# What makes a nanobody fit a DUF4327 family protein: a guided walk through one design run

The target is a DUF4327 family protein from Cyanobacteriota.

Target sequence: MNHQVIHPMVKLQRQVRKLVDSKVVLPSDRIWKIAFLFGDDWPRIKQELLEFEFSMQDPLSELLSVEVWEDE

Starting binder, a nanobody numbered sequentially along the chain: QVQLVESGGGLVQAGGSLRLSCAASGYTFSIKTLGWFRQAPGKEREGVAAMYLGGGSTLYADSVKGRFTISRDKGKNTVYLQMDSLKPEDTATYYCAANLGFDGGLIIPQWGQGTQVTVSS

Backbone model:
Amino acid sequence: MNHQVIHPMVKLQRQVRKLVDSKVVLPSDRIWKIAFLFGDDWPRIKQELLEFEFSMQDPLSELLSVEVWEDE
Amino acid sequence: QVQLVESGGGLVQAGGSLRLSCAASGYTFSIKTLGWFRQAPGKEREGVAAMYLGGGSTLYADSVKGRFTISRDKGKNTVYLQMDSLKPEDTATYYCAANLGFDGGLIIPQWGQGTQVTVSS
């Protein structure tokens, strides 16, 4: 069977979903709020978001709604 | 385990300026990010400005870019929010916030008690 490399954006979605489930953030919050919470890890995460045309102003609900991430 | 003390709020006329301060004490070596959120009556708390203490990068809400500036004292866990060209829409309780990262408990923001900013027309 193959090794499965979890897509970085799937990893991000799981982390954000956990924050929503614990009510640390809301789906209506903007991505920049998780930028506050992720601290020094944010520059790496931002690079991933830009590759998929997300911006800091997009709501978390839009990020969480993506079911398939296509590699470039 | 971190105490955050805000100061500098008050009443100011539109177009005026205020400078908020936030002093962090306690287990401050764990702090990764310091910043400001605000909450107006009937609205959800929204982010305003933040600074990553490791790299010094800053983050702003679009509604305050160009008017507000976050800064810090060198070598201290104190941040400031310089608020210029204030508008009545900036009226809110302003909260200092800290993110302690993994070692201080995963993604648990710490909040100050808040300071009121009221901008009159």

Every structure and every verdict below comes from a prediction model's view of the interface, not from a laboratory measurement.

## 1. Tyr52Lys

Q: Should Tyr52Lys, in the binder's CDR2, go into the affinity-maturation round?

A: No; it is predicted to weaken binding. In the starting design, the Tyr52 side chain hydrogen-bonds to the backbone of the target's Ala35 and packs against Ala35, Gly39 and Trp42. The model cannot place Lys52 with any confidence. A likely reason is that lysine brings a charge to a largely nonpolar contact. The starting design remains the running best.

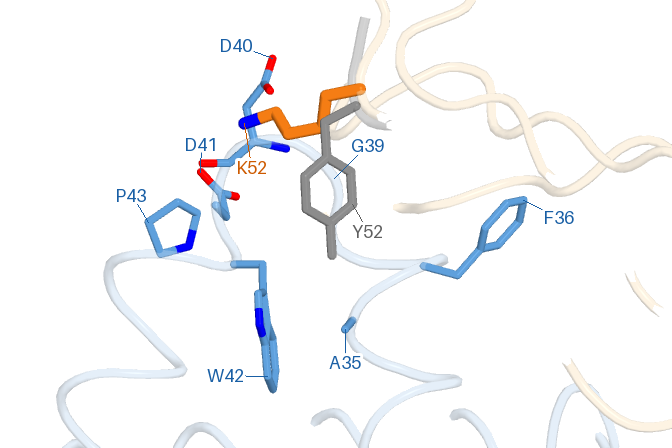
Close-up of Tyr52Lys, the variant laid onto the earlier design's pose, with the old side chain gray, the new one orange and target residues, including Ala35, Gly39 and Trp42, blue. In every panel, a dashed line is a polar contact in that particular model; the text follows the consensus of the predictions, so the two can differ.

## 2. Leu59Tyr

Q: Does the Leu59Tyr substitution, also in CDR2, weaken or strengthen the binder's association with the target?

A: It weakens it, by the model's estimate. Leu59 nestles against the target's Trp32 and Met56, a greasy pairing that suits its branched side chain. Tyr59 has no reliable predicted placement. Its larger, flatter ring probably fits this spot less well. The running best is unchanged.

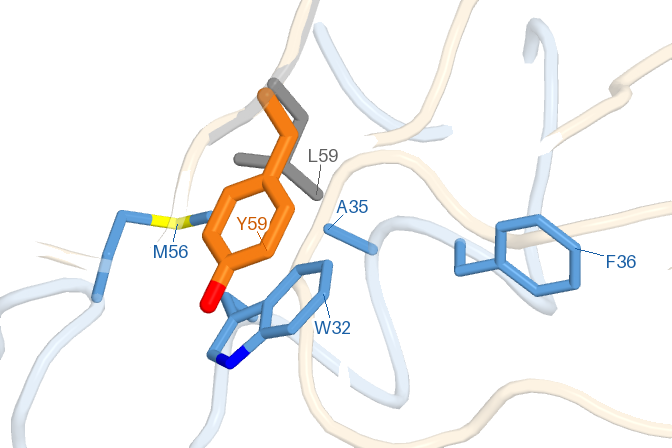
Close-up of Leu59Tyr, the variant laid onto the earlier design's pose, near the target's Trp32 and Met56.

## 3. Asn99Asp

Q: When you have a moment, how does Asn99Asp, in CDR3, compare with the running best in affinity for the target?

A: It is predicted to fall short. Asn99 sits against the target's Phe36 and Leu37, and its side chain hydrogen-bonds to the backbone of Leu37. Asp99 is almost the same size but negatively charged, and its contacts can no longer be modelled with confidence. The charge is probably costly beside two nonpolar side chains. Asn99 stays.

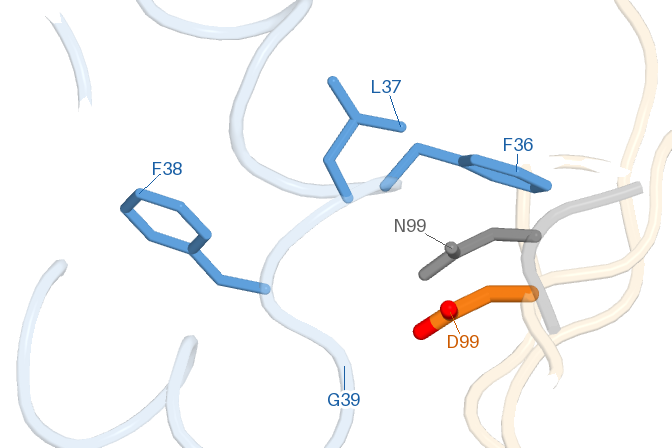
Close-up of Asn99Asp, with the target's Phe36 and Leu37 among the residues drawn.

## 4. Gly54Ser and Gly55Phe

Q: What is the effect on binding, of making Gly54Ser and Gly55Phe together in CDR2?

A: Neutral, as predicted. Both glycines only graze the target's Asp40, so there is little contact to lose. Neither Ser54 nor Phe55 settles into a dependable position, and the larger phenylalanine gains no clear partner. Because the two changes arrive together, small opposing effects could be hidden. The running best keeps both glycines.

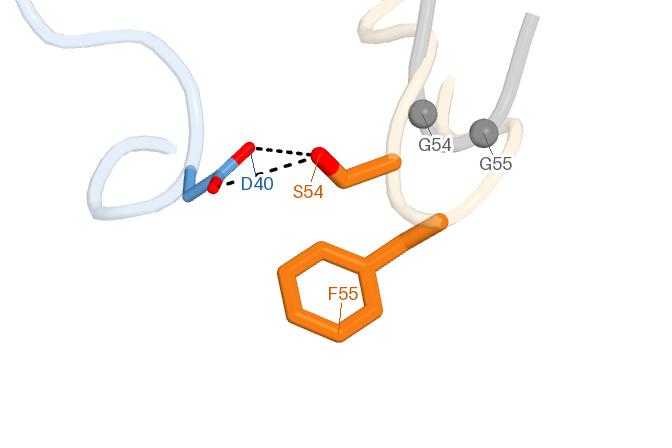
Close-up of Gly54Ser and Gly55Phe beside the target's Asp40.

## 5. Leu106Asp and Pro109Leu

Q: Is this a worse binder than the running best after Leu106Asp and Pro109Leu, both in CDR3?

A: No, it is predicted to bind better. Pro109 packs on the target's Leu37 alone, while Leu109 reaches both Phe36 and Leu37. Position 106 has no steady target contact before or after. The wider nonpolar contact of Leu109 may help, but the pair was tested together, so the gain cannot be assigned to either one. Both substitutions carry forward in the new running best.

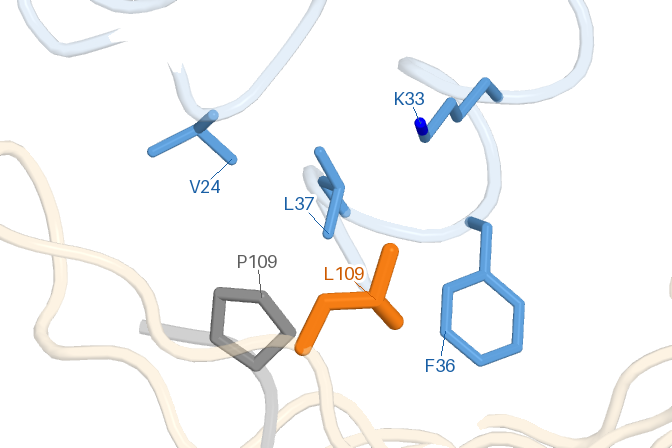
Close-up of Pro109Leu, with the target's Phe36 and Leu37 among the residues drawn.

## 6. Thr33Val

Q: Should Thr33Val, in CDR1, be taken into the next round?

A: No; the model expects it to undermine binding. Thr33 packs on the target's Phe36, and its side chain also hydrogen-bonds to that residue's backbone. Valine is similar in size but has no hydroxyl, so it cannot make that bond, and its own placement is uncertain. Losing the polar half of the contact is a plausible cause. Thr33 stays.

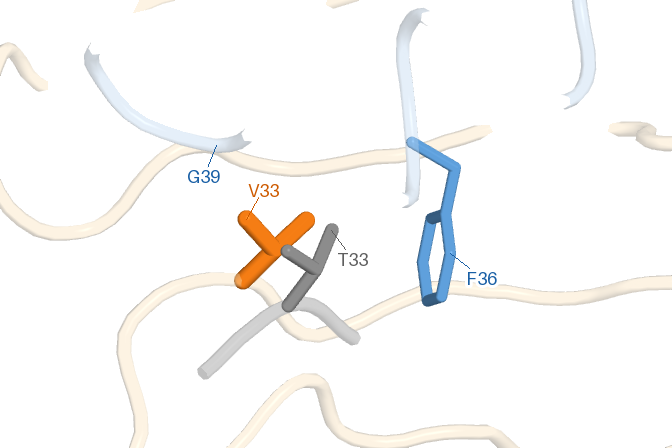
Close-up of Thr33Val near the target's Phe36 and Gly39.

## 7. Thr33Lys

Q: Does Thr33Lys weaken or strengthen the association with the target?

A: It weakens it, and the predicted drop is large. The same threonine contact with Phe36 is at stake, and no trustworthy position emerges for Lys33. Lysine is much longer than threonine and carries a positive charge, both likely handicaps against an aromatic ring in a spot that holds a small residue. The running best stands.

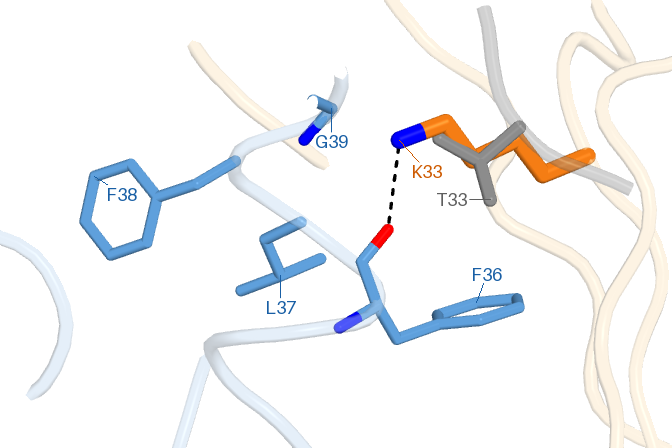
Close-up of Thr33Lys, with the target's Phe36 and Leu37 among the residues drawn.

## 8. Ala50Trp

Q: I would also like to know how Ala50Trp, in CDR2, compares with the running best in its affinity for the target.

A: It falls far short in the prediction. Ala50 is a small residue resting on the target's Phe36. Tryptophan is also nonpolar enough to like such a neighbor, but it is far bulkier, and the model finds no convincing home for it. Lack of room is the likeliest explanation. Ala50 is retained.

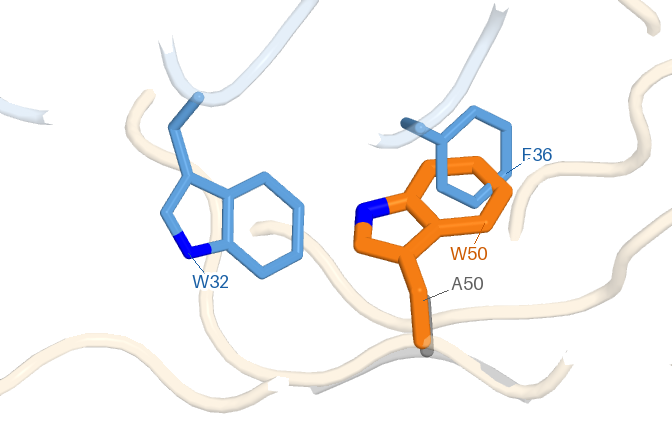
Close-up of Ala50Trp, the variant laid onto the earlier design's pose, near the target's Trp32 and Phe36.

## 9. Leu59Phe

Q: What does Leu59Phe do to binding?

A: Harm, and a lot of it by prediction. In the current running best, Leu59 packs on the target's Trp32, Ala35 and Met56. Phe59 is fully nonpolar, yet its contacts cannot be modelled reliably. Since tyrosine is also disfavored here, the shape and bulk of an aromatic ring look like the shared problem, rather than polarity. Leu59 stays.

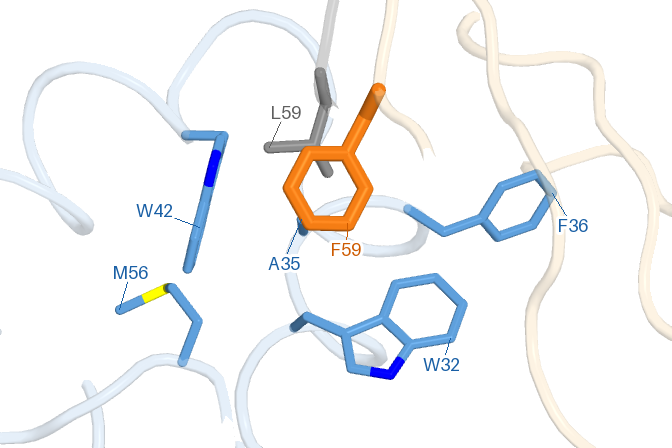
Close-up of Leu59Phe, with the target's Trp32, Ala35 and Met56 among the residues drawn.

## 10. Thr33Phe

Q: Is the design a worse binder after Thr33Phe than the running best is?

A: Yes, it is predicted to bind far worse. Phenylalanine might seem a natural partner for the target's Phe36, but it gives up threonine's hydrogen bond to the Phe36 backbone and is much larger. No dependable pose appears for it. Size and the missing hydroxyl could both contribute. The running best keeps Thr33.

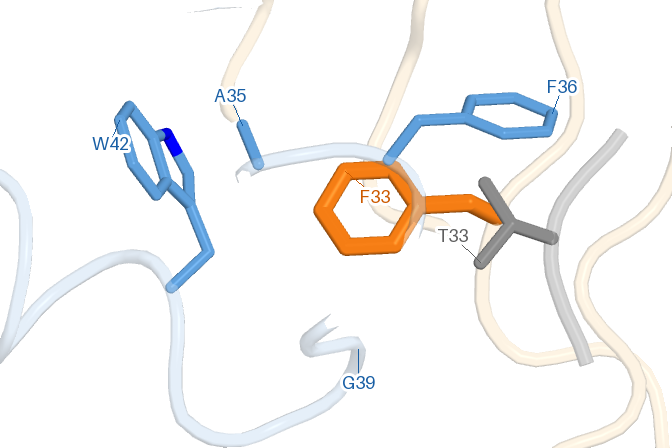
Close-up of Thr33Phe, with the target's Phe36 and Trp42 among the residues drawn.

## 11. Gly104Thr

Q: Should Gly104Thr, in CDR3, go forward?

A: Yes; it is predicted to improve binding. Yet neither Gly104 nor Thr104 holds a steady contact with the target, so the contacts do not explain the gain. One possibility is that threonine, less flexible than glycine, steadies the loop. Thr104 joins the running best.

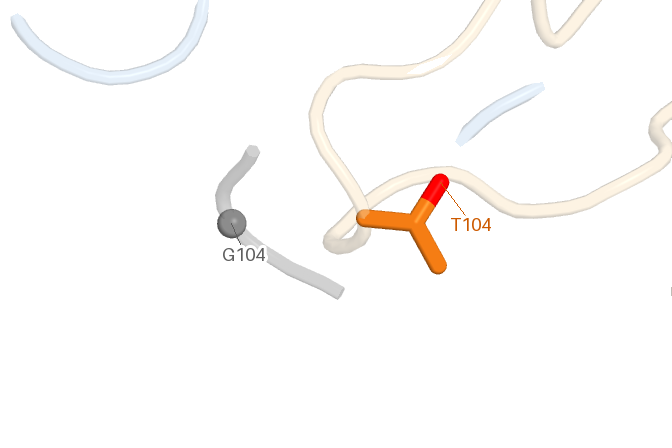
Close-up of Gly104Thr, the old binder laid onto the new pose, with no target residue close enough to be drawn.

## 12. Lys32Arg

Q: Does Lys32Arg, in CDR1, weaken or strengthen the binder's hold on the target?

A: Neither, according to the model. Position 32 makes no lasting target contact with either residue, and the swap keeps the positive charge. A neutral result is unsurprising for such a conservative change away from the contact surface. Lys32 remains in the running best.

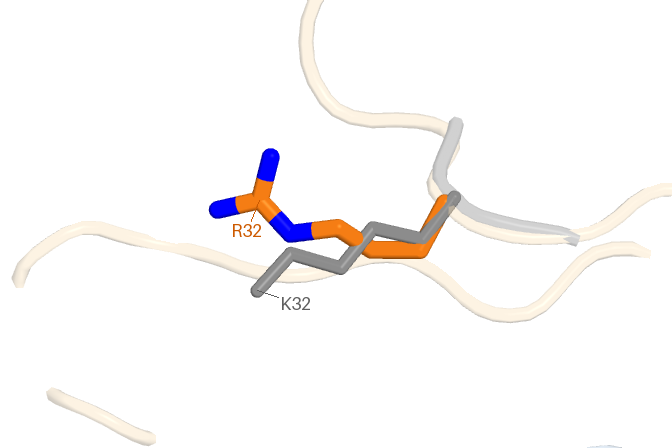
Close-up of Lys32Arg, with no target residue close enough to be drawn.

## 13. Tyr52Arg and Gly54Arg

Q: How does the CDR2 pair Tyr52Arg and Gly54Arg compare with the running best in affinity for the target?

A: It is predicted to be far weaker. Tyr52 now packs on the target's Gly39 and Asp40 while its side chain hydrogen-bonds to the Ala35 backbone; Gly54 merely brushes Asp40. Arginine could in principle attract that acidic residue, but neither Arg52 nor Arg54 is placed with confidence. Two added bulky charges may disturb the fit, though their separate shares are unknown. Neither is kept.

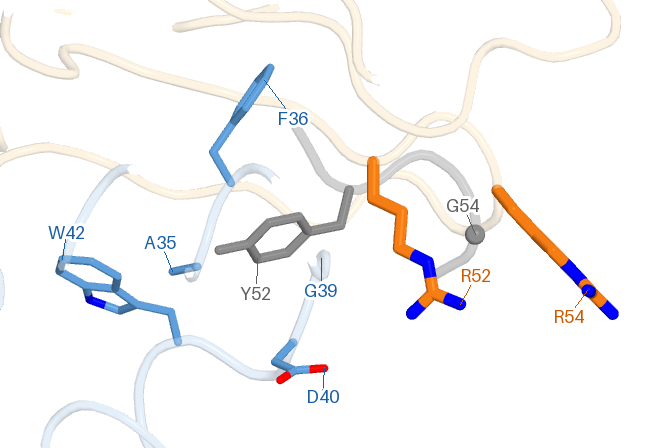
Close-up of Tyr52Arg and Gly54Arg, with the target's Ala35, Gly39 and Asp40 among the residues drawn.

## 14. Tyr52Thr and Phe102Tyr

Q: What is the combined effect of Tyr52Thr in CDR2 and Phe102Tyr in CDR3?

A: Neutral, in the model's view. Thr52 still packs on the target's Gly39 and Asp40, but trades the hydrogen bond to the Ala35 backbone for one to Asp40. Position 102 has no steady contact either way. Elsewhere, Thr33 loses its hydrogen bond to Phe36 and Leu109 its packing on Leu37, so the even result is not fully explained. The running best is unchanged.

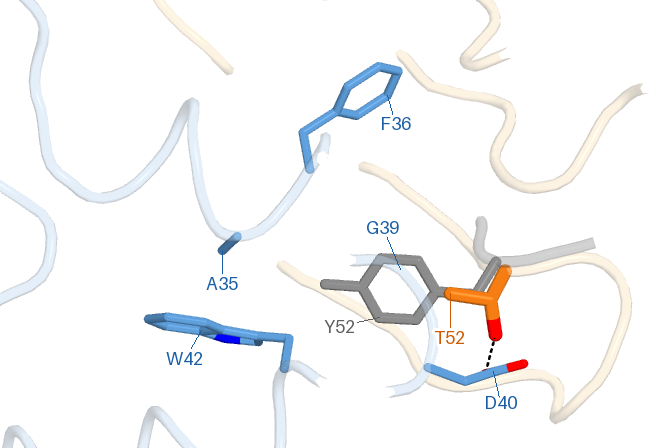
Close-up of Tyr52Thr, with the target's Ala35, Gly39 and Asp40 among the residues drawn.

## 15. Asn99Tyr

Q: Is the binder worse after Asn99Tyr than the running best?

A: Yes, far worse by prediction. Asn99 still packs on the target's Phe36 and Leu37 and hydrogen-bonds to the Leu37 backbone. Tyr99 has no believable placement. Its large ring is probably too big for a space that asparagine fills. Asn99 is kept.

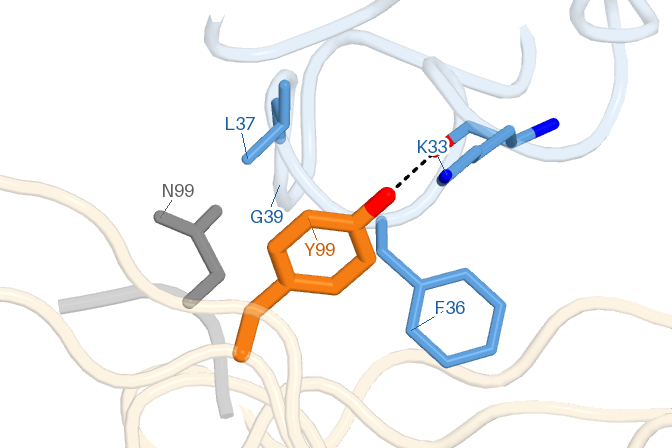
Close-up of Asn99Tyr, with the target's Phe36 and Leu37 among the residues drawn.

## 16. Asn99His

Q: Should Asn99His be adopted for the next round?

A: No; weaker binding is predicted. This time the new residue is placed clearly, and His99 keeps every listed contact: packing on the target's Phe36 and Leu37, and the hydrogen bond to the Leu37 backbone. The contacts therefore do not explain the loss, though histidine's greater size may play a part. Asn99 remains.

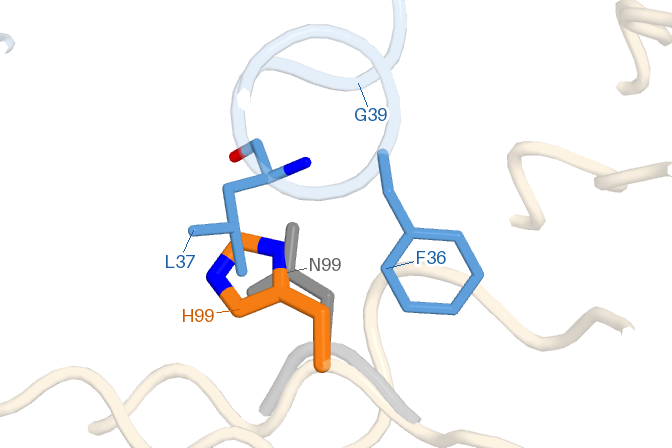
Close-up of Asn99His near the target's Phe36, Leu37 and Gly39.

## 17. Asn99Ala

Q: Does Asn99Ala weaken or strengthen the association with the target?

A: It strengthens it, with a large predicted gain. Ala99 still packs on the target's Phe36 and Leu37 but gives up asparagine's hydrogen bond to the Leu37 backbone. A count of bonds would not foresee this. Perhaps a small nonpolar side chain suits this greasy surface better than a polar one. Ala99 enters the running best.

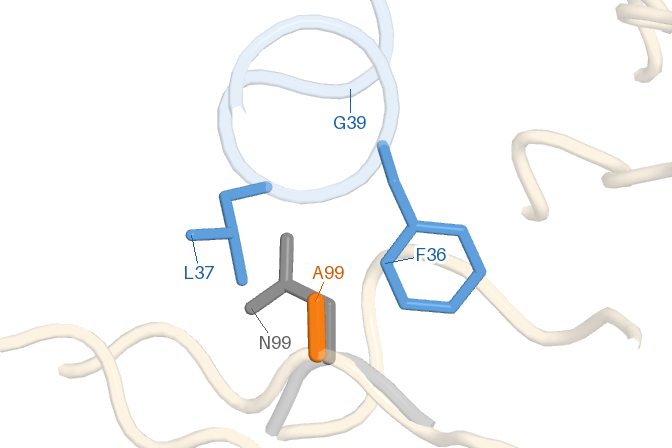
Close-up of Asn99Ala near the target's Phe36, Leu37 and Gly39.

## 18. Gly55Leu and Leu109Met

Q: How does the pair Gly55Leu, in CDR2, and Leu109Met, in CDR3, measure up to the running best in affinity?

A: It is predicted to match it closely. The backbone of residue 55 hydrogen-bonds to the target's Asp40 with either side chain, and Leu55 adds packing there. Met109 keeps Phe36 and Leu37 and adds Lys33. These extra contacts bring no predicted benefit, and the contacts do not say why. The running best keeps Gly55 and Leu109.

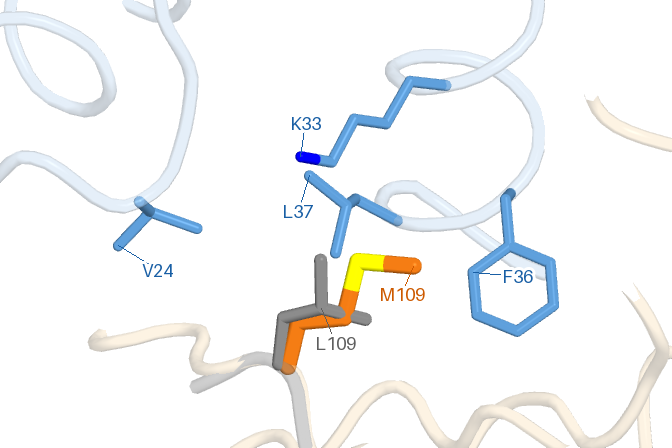
Close-up of Leu109Met, with the target's Lys33, Phe36 and Leu37 among the residues drawn.

## 19. Thr33Phe and Ala50Phe

Q: What happens to binding with Thr33Phe and Ala50Phe together?

A: Harm, again large in the prediction. Thr33 and Ala50 both lie against the target's Phe36, and neither replacement phenylalanine is placed confidently. Two large rings probably crowd the same area. Thr33Phe alone already does badly, so Ala50Phe's own share is unclear. The running best survives intact.

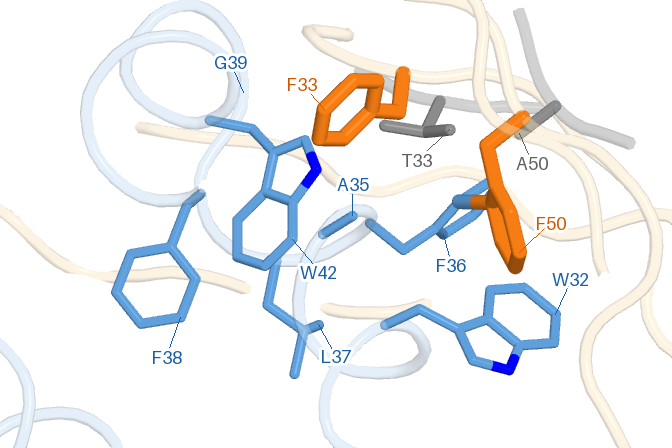
Close-up of Thr33Phe and Ala50Phe, with the target's Phe36 and Trp42 among the residues drawn.

## The final design

The overall best is the design from round 17, carrying Leu106Asp, Pro109Leu, Gly104Thr and Asn99Ala. It is predicted to bind far better than the start, through an interface modelled with moderate confidence.

Final binder sequence: QVQLVESGGGLVQAGGSLRLSCAASGYTFSIKTLGWFRQAPGKEREGVAAMYLGGGSTLYADSVKGRFTISRDKGKNTVYLQMDSLKPEDTATYYCAAALGFDTGDIILQWGQGTQVTVSS

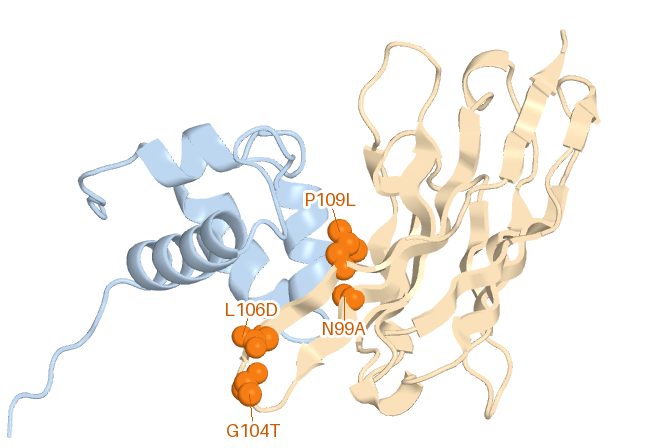
The whole final complex, with the target pale blue, the binder pale orange and the side chains that differ from the start shown as orange spheres.

## What this target wants from a binder

The predictions favor a compact, mostly nonpolar surface around the target's Phe36 and Leu37. At position 99, they favor small, uncharged alanine over asparagine, and disfavor aspartate, histidine and tyrosine. Position 50 also seems to want a small residue: tryptophan does badly there, and phenylalanine does so in a pair.

Position 33 favors threonine, which combines small size with a hydrogen bond to the Phe36 backbone; valine, lysine and phenylalanine all lose ground. Position 59 favors leucine against Trp32, Ala35 and Met56, not an aromatic ring. At position 109, leucine is a sound nonpolar choice, though its benefit over proline was never isolated, and methionine looks equivalent only within a pair.

Position 52 is better left without a positive charge. Tyrosine works, and threonine is tolerated alongside another change. Around Asp40, glycines 54 and 55 can hydrogen-bond through their backbones, so larger side chains there have earned nothing so far. In the final model, framework Glu44 also forms a salt bridge with the target's Arg30, and Ile107 packs on Leu19, Leu37 and Phe38; neither was varied, so their importance is untested.

Two cautions remain. Gly104Thr helps in the prediction without touching the target, and Asn99Ala helps while losing a hydrogen bond. Contacts are a guide to what this target prefers, not a tally that settles it.